# A helical minibinder on the strands and loops of a DUF2147 protein

The binder covers a sheet of strands and its bordering loops on a DUF2147 domain-containing protein from Actinomycetota. This surface combines an aromatic, hydrophobic patch with polar and charged side chains. The 82-residue binder meets it with helix 1 and helix 2.

Target sequence: MLVAALATASLALAGGKPKEGWGADSSFIGRYHVKVTQPGDAGVRGGELTMFIQEEFPGSEEPAGILNLRTKTNNDVVYLKELKRQGARRTAIVKGGSFLGPTIGNFKATMKKPGVLVGRVATKGLGTVRATFHRFSTKPTQ

Starting binder: METARDIRFLEILLEVLEFTLSMADTETPRELREEGYSPEEVEEFVAQFKAQIEGQIAGTKALLELFRARLAEEERRRAERQ

This is the structural model for those sequences.
Amino acid sequence: MLVAALATASLALAGGKPKEGWGADSSFIGRYHVKVTQPGDAGVRGGELTMFIQEEFPGSEEPAGILNLRTKTNNDVVYLKELKRQGARRTAIVKGGSFLGPTIGNFKATMKKPGVLVGRVATKGLGTVRATFHRFSTKPTQ
Amino acid sequence: METARDIRFLEILLEVLEFTLSMADTETPRELREEGYSPEEVEEFVAQFKAQIEGQIAGTKALLELFRARLAEEERRRAERQ
């Protein structure tokens, strides 16, 4: 334990450890209800956030997310990639159209307590949508 | 390599969409009623919402089939080179 921590610390950068797989930090994984506090230009009324780990190659785990947002008649899906953590702060780039699509915005949130995030997603199409995110499952899938 | 990663992402997306569809007859009408829409409006909006999700599910399944076939071909080619 301590020996592994010392080896990791020797590679640490300001604001945290070198990029490692999110598998060791499972505190974000799961499904969250989106409780909208500011609906943005698109009029978002609710949604779900699913956070999970995907493997880019053996031994390299990348956190990712799917933010499913509901407006009056549309189901909008945006994709969170390049998730980063610094203490309670969480950030990601937002991709649209598909998970392989262009970067269209950003996601920023603060973990207020276990299973509760407060933050926003901002894209040209949505505007700025502010919400709280309340985890209801620690599994990203059924 | 990337094909397998993309398949996993699409599998999770499909489960998200299917979860959303499974709740469309409960959460969606409740949310719309809370916004003050009439029962007739709620019924119409729920129908439009479900149709869009069903299209998204169909599209995701089509992409999964494509990527799975691509992965199988990649594996077949690798085996033939041995």

All structures and binding effects here are computed, and only experiments could confirm them. Each round is compared with the best design so far. Residues belong to the binder unless identified as the target's.

## The hydrophobic rim and the polar loop

Round 1 makes p.Asp6Tyr in helix 1, and predicted binding is unchanged. Asp6 rests against target Phe99, whereas the tyrosine meets neighbouring target Leu100. The ring seems merely to trade one loop contact for another, and Asp6 stays.

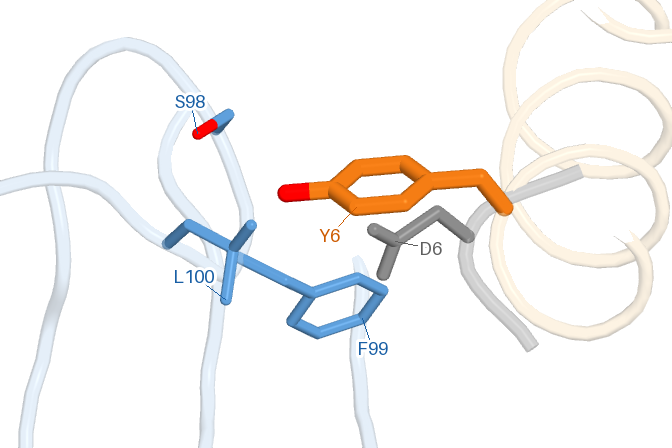
The p.Asp6Tyr site, with the old side chain gray, the new one orange, and target Ser98, Phe99 and Leu100 blue. Each close-up shows one of several predicted models, with close polar atoms joined by dashes; the description keeps to bonds found in a majority of the models.

Round 2 pairs p.Leu32Gln in helix 1 with p.Gln52Thr in helix 2, and the design ranks lower. Leu32 lies against target Arg45 and Lys72, packing that glutamine mostly gives up. The shorter Thr52 hydrogen-bonds to target Asn74 but loses the backbone of target Asn75. Either loss could matter, and neither mutation is kept.

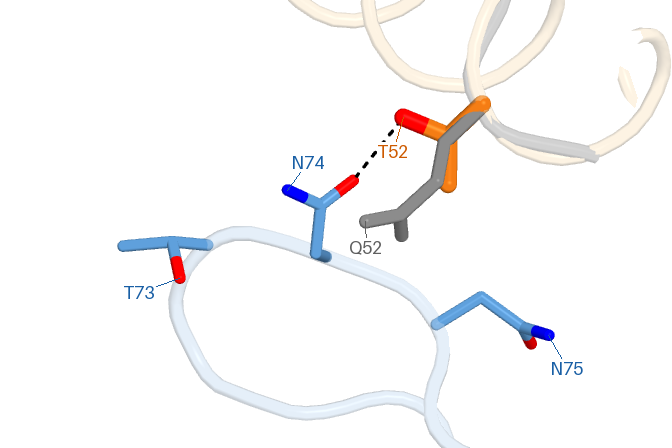
The p.Gln52Thr site beside target Thr73, Asn74 and Asn75.

In round 3, p.Phe45Met and p.Leu66Ile, both in helix 2, improve predicted binding. Phe45 contacts target Lys72 and Thr73, while methionine only grazes that lysine. Position 66 has no steady target contact either way. Thr20 newly meets target Asn68, but the contacts do not clearly explain the gain. Both mutations carry forward.

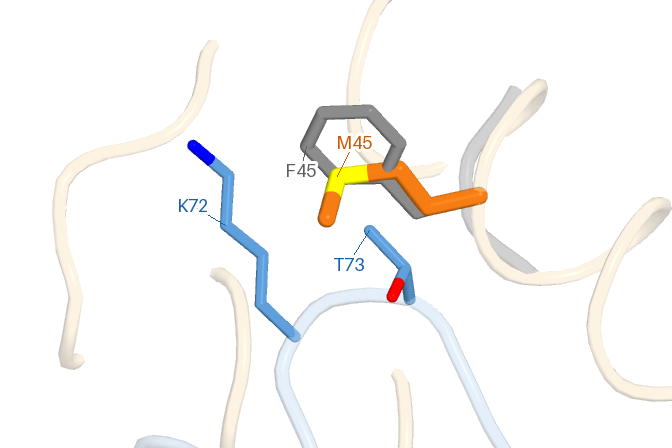
The p.Phe45Met site beside target Lys72 and Thr73.

## The target's asparagines

Round 4 introduces p.Thr20Ser in helix 1, and the result is expected to be a stronger binder. Threonine hydrogen-bonds to target Asn68; serine keeps that bond and also reaches target Asn75. Removing the methyl group probably frees the hydroxyl to orient between these amides. Ser20 is kept.

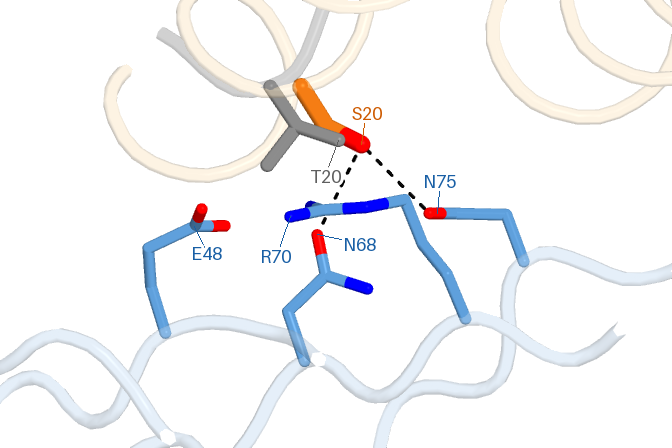
The p.Thr20Ser site among target Glu48, Asn68, Arg70 and Asn75.

With p.Gln52Leu in round 5, predicted binding is reduced. Glutamine hydrogen-bonds to target Asn74 and to the backbone of target Thr73 and Asn75. Leucine's side chain cannot form such bonds and only brushes these residues, which likely explains the drop. Gln52 stays.

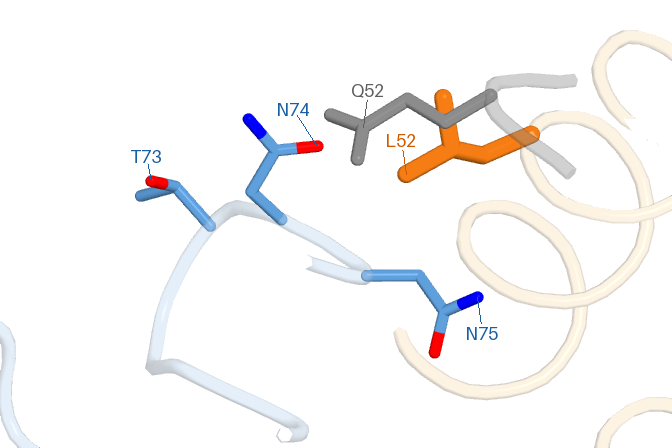
The p.Gln52Leu site facing target Thr73, Asn74 and Asn75.

## The acidic edge and the loops flanking the sheet

Round 6 combines p.Arg5Leu in helix 1 with p.Gln48Glu in helix 2 and ranks lower. Arg5 forms a salt bridge with target Glu62 and a backbone hydrogen bond to target Gln54. Leucine loses these and lies against target Glu55 and Glu56, plausibly poor company for a hydrocarbon. Position 48 also loses a faint contact with target Thr73. The pair is dropped.

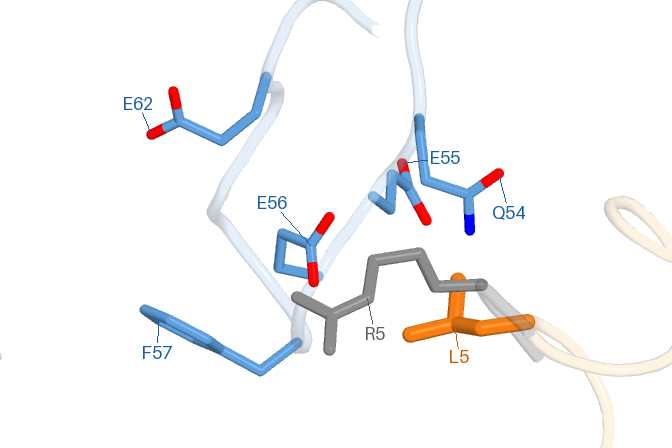
The p.Arg5Leu site near target Gln54, Glu55, Glu56 and Glu62.

Round 7 brings p.Leu10Gln in helix 1 and p.Phe67Tyr in helix 2, and a weaker binder is expected. Leu10 leans on target Phe99 and Phe67 skims target Leu100, but neither polar replacement holds a steady contact. The Arg5 salt bridge also disappears, suggesting that the start of helix 1 loosens. Neither mutation is retained.

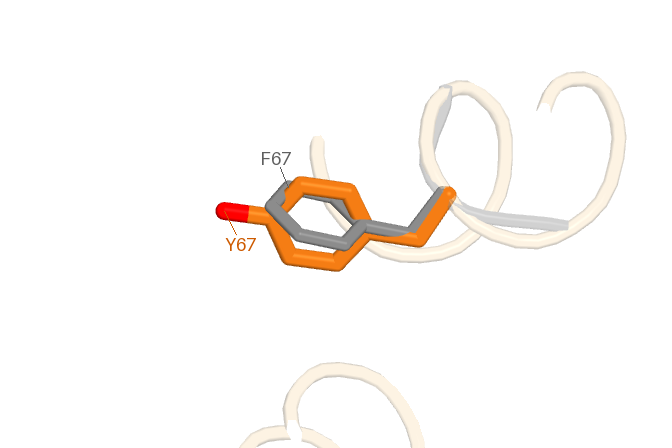
The p.Phe67Tyr site, with the old binder laid onto the new pose and no target residue near enough to draw.

In round 8, p.Phe49Leu and p.Gln56Asn in helix 2 sharply reduce predicted binding. Phe49 spreads across target Arg70 and Lys72 through Asn75; leucine reaches only target Asn74 and Asn75. Asn56, a carbon shorter than glutamine, loses the hydrogen bonds to target Asn75, and Gln52 loses part of its network too. Either mutation could contribute, and both are discarded.

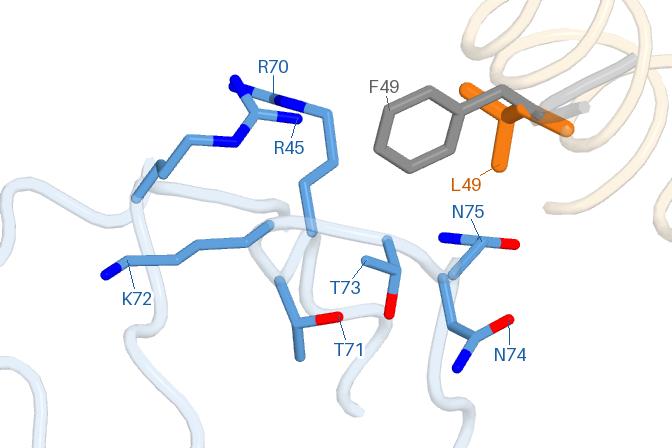
The p.Phe49Leu site beside target Arg45 and Arg70 through Asn75.

Round 9 joins p.Arg5His with p.Gln52Leu, and the design ranks lower. Histidine bonds to the backbone of target Glu55 and Glu56 but lacks the salt bridge to target Glu62. The pose shifts, and Phe9 leaves target Phe52 and Gln54. Leu52 again forfeits its hydrogen bonds and was unfavorable alone, so histidine's share is uncertain. Neither is kept.

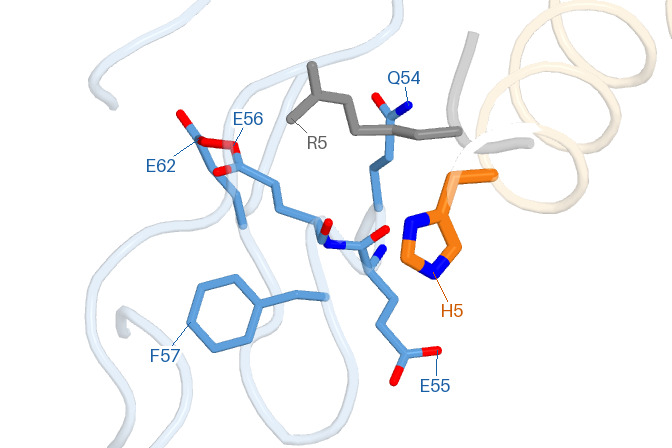
The p.Arg5His site near target Gln54, Glu55, Glu56 and Glu62.

Round 10, with p.Phe49Ser and p.Ile53Val in helix 2, ranks far lower. Serine replaces the ring's broad packing with a hydrogen bond to target Asn75, which valine touches as isoleucine did. Gln52 and Gln56 both lose hydrogen bonds, so bulk here may support the neighbouring polar contacts. The pair is dropped.

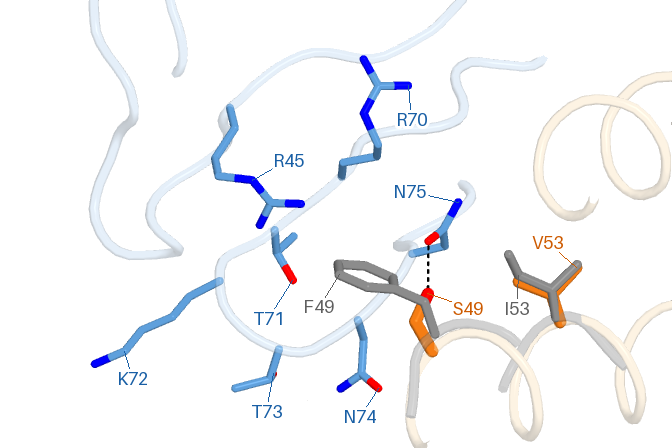
The p.Phe49Ser and p.Ile53Val sites along target Arg70 through Asn75.

## The binder's amino terminus and the helix 2 face

Round 11 makes p.Met1Ser and p.Leu10Ile, and predicted binding is improved. Met1 hardly reaches target Glu55 and Phe57, whereas Ser1 forms a backbone-to-backbone hydrogen bond with target Glu56. Ile10 preserves the hydrophobic contact with target Phe99. A better-seated terminus may help, although neither mutation is tested alone. Both enter the best design so far.

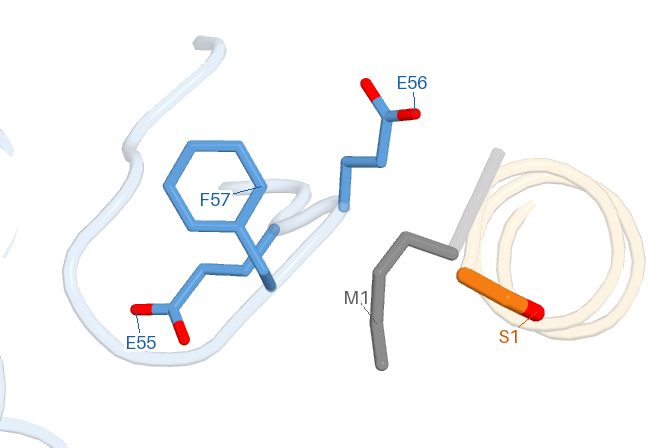
The p.Met1Ser site beside target Glu55, Glu56 and Phe57.

After p.Glu11Thr and p.Phe49Leu in round 12, the ranking is about the same. Position 11, in helix 1, has no steady target contact in either form. Leu49 loses target Arg70 and Thr71 but holds target Thr73 through Asn75. This tolerance points toward p.Gln56Asn as the larger problem in round 8, though the backgrounds differ. Neither mutation is adopted.

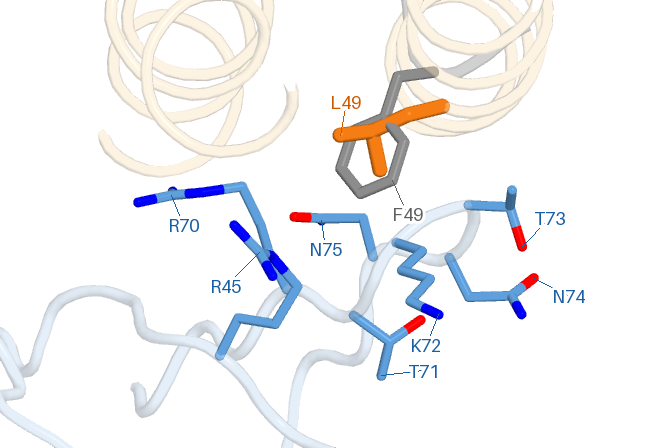
The p.Phe49Leu site with target Arg45 and Arg70 through Asn75.

Round 13 tests p.Glu2Arg at the start of helix 1, leaving predicted binding unchanged. A like-charge approach to target Glu56 becomes a salt bridge. That sounds favorable, but water may screen charges at this edge. Glu2 stays.

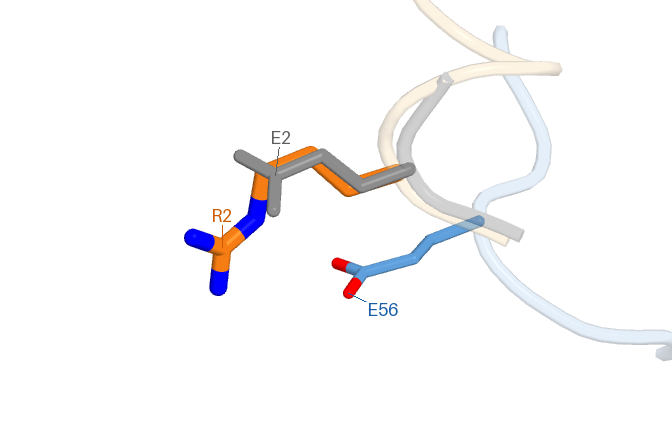
The p.Glu2Arg site next to target Glu56.

## The charged side of the sheet

Round 14 applies p.Glu11Asp and p.Met23Phe in helix 1 and ranks about level. Position 11 remains out of contact. Met23 grazes target Glu48 and Arg70, while phenylalanine settles against that arginine. Target Arg45 switches its salt bridge from Glu31 to Glu35. These changes bring no evident net benefit and are not kept.

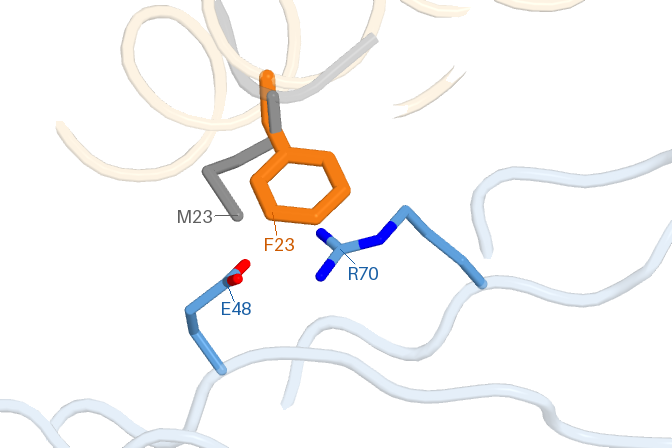
The p.Met23Phe site near target Glu48 and Arg70.

In round 15, p.Met23Asp and p.Glu31Tyr in helix 1 leave predicted binding much the same. Asp23 gains a salt bridge with target Arg70 but sits near the negative target Glu48. Tyr31 exchanges a salt bridge with target Arg45 for packing against target Arg45 and Lys72. Gains and costs may cancel, and neither mutation carries forward.

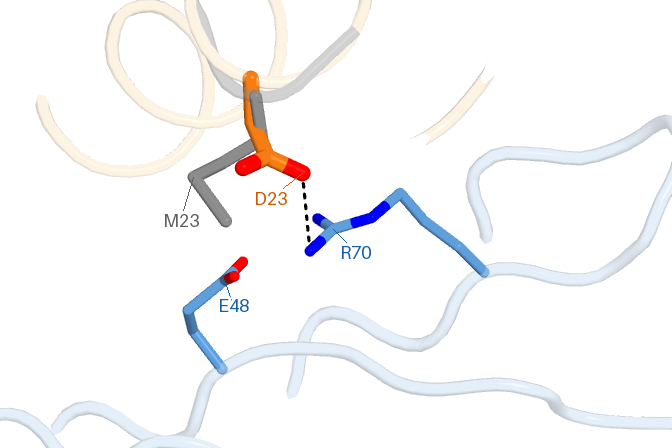
The p.Met23Asp site near target Glu48 and Arg70.

Round 16 introduces p.Glu11Asn and p.Glu15Asp in helix 1, with no real change in rank. Position 11 still lacks a partner. Glu15 touches target Thr141; aspartate adds a salt bridge to target Arg31 and a hydrogen bond to the backbone of target Gln142. Why these contacts bring no gain is unclear, and the pair is set aside.

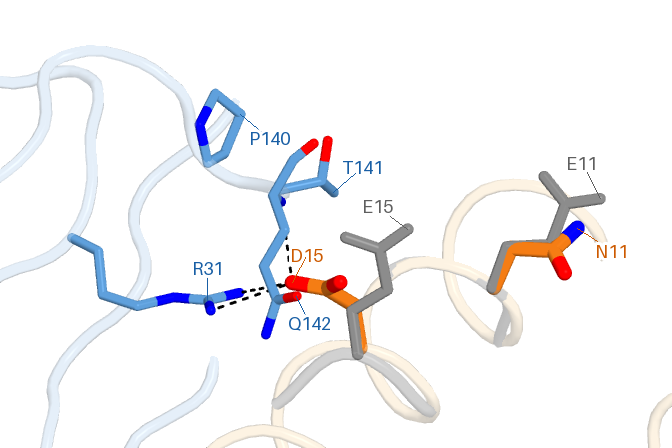
The p.Glu15Asp and p.Glu11Asn sites with target Arg31, Pro140, Thr141 and Gln142.

## The polar anchors and the hydrophobic centre

Round 17 combines p.Glu2Gln with p.Gln52Thr and is expected to give a weaker binder. Position 2 loses contact with target Glu56, as does the Ser1 backbone. Threonine, probably too short, loses glutamine's hydrogen bonds to target Asn74 and Asn75. Both sites may contribute, and neither mutation is kept.

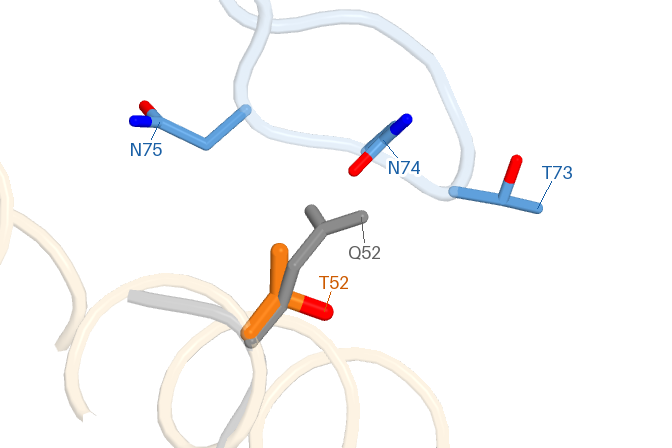
The p.Gln52Thr site facing target Thr73, Asn74 and Asn75.

With p.Leu13Phe and p.Leu17Ala in helix 1, round 18 ranks far lower. Leu13 nestles against target Ile66 and Tyr79, and Leu17 lightly touches target Asn68, Asn75 and Val77. The variant cannot be placed reliably on the target, so crowding by phenylalanine or a cavity left by alanine remains conjecture. Both are discarded.

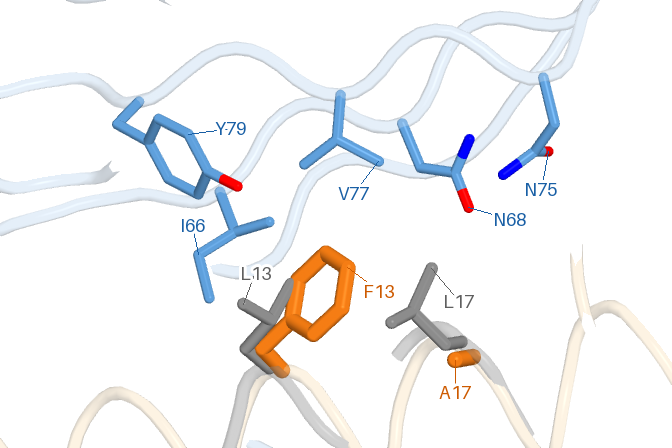
The p.Leu13Phe and p.Leu17Ala variant laid onto the earlier design's pose, with target Ile66, Asn68, Asn75, Val77 and Tyr79.

## The whole interface

The overall best design comes from round 11 and carries p.Met1Ser, p.Leu10Ile, p.Thr20Ser, p.Phe45Met and p.Leu66Ile. It ranks far higher than the start, and its interface is predicted with confidence.

Final binder: SETARDIRFIEILLEVLEFSLSMADTETPRELREEGYSPEEVEEMVAQFKAQIEGQIAGTKALLEIFRARLAEEERRRAERQ

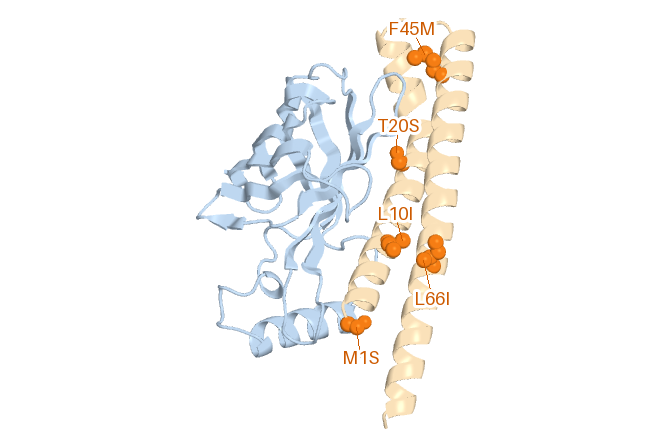
The final complex, with the target pale blue, the binder pale orange, and side chains that differ from the start as orange spheres.

The predictions favor a hydrophobic face on helix 1, with Phe9, Ile10, Ile12, Leu13 and Val16 covering target Phe52, Ile66, Tyr79 and Phe99. Beside it, they favor arginine at position 5 for the acidic edge and a small hydroxyl side chain at 20 for target Asn68 and Asn75. On helix 2, they favor hydrophobic bulk at 49, where leucine can be tolerated, and glutamines at 52 and 56 that reach the backbone of target Asn75.

The changes to avoid, mostly judged from paired mutations, are shortening those glutamines, making position 52 nonpolar, putting polar residues at 10, 32 or 49, and reshaping Leu13 and Leu17 together. Extra salt bridges around the rim bring no predicted gain in the variants tried.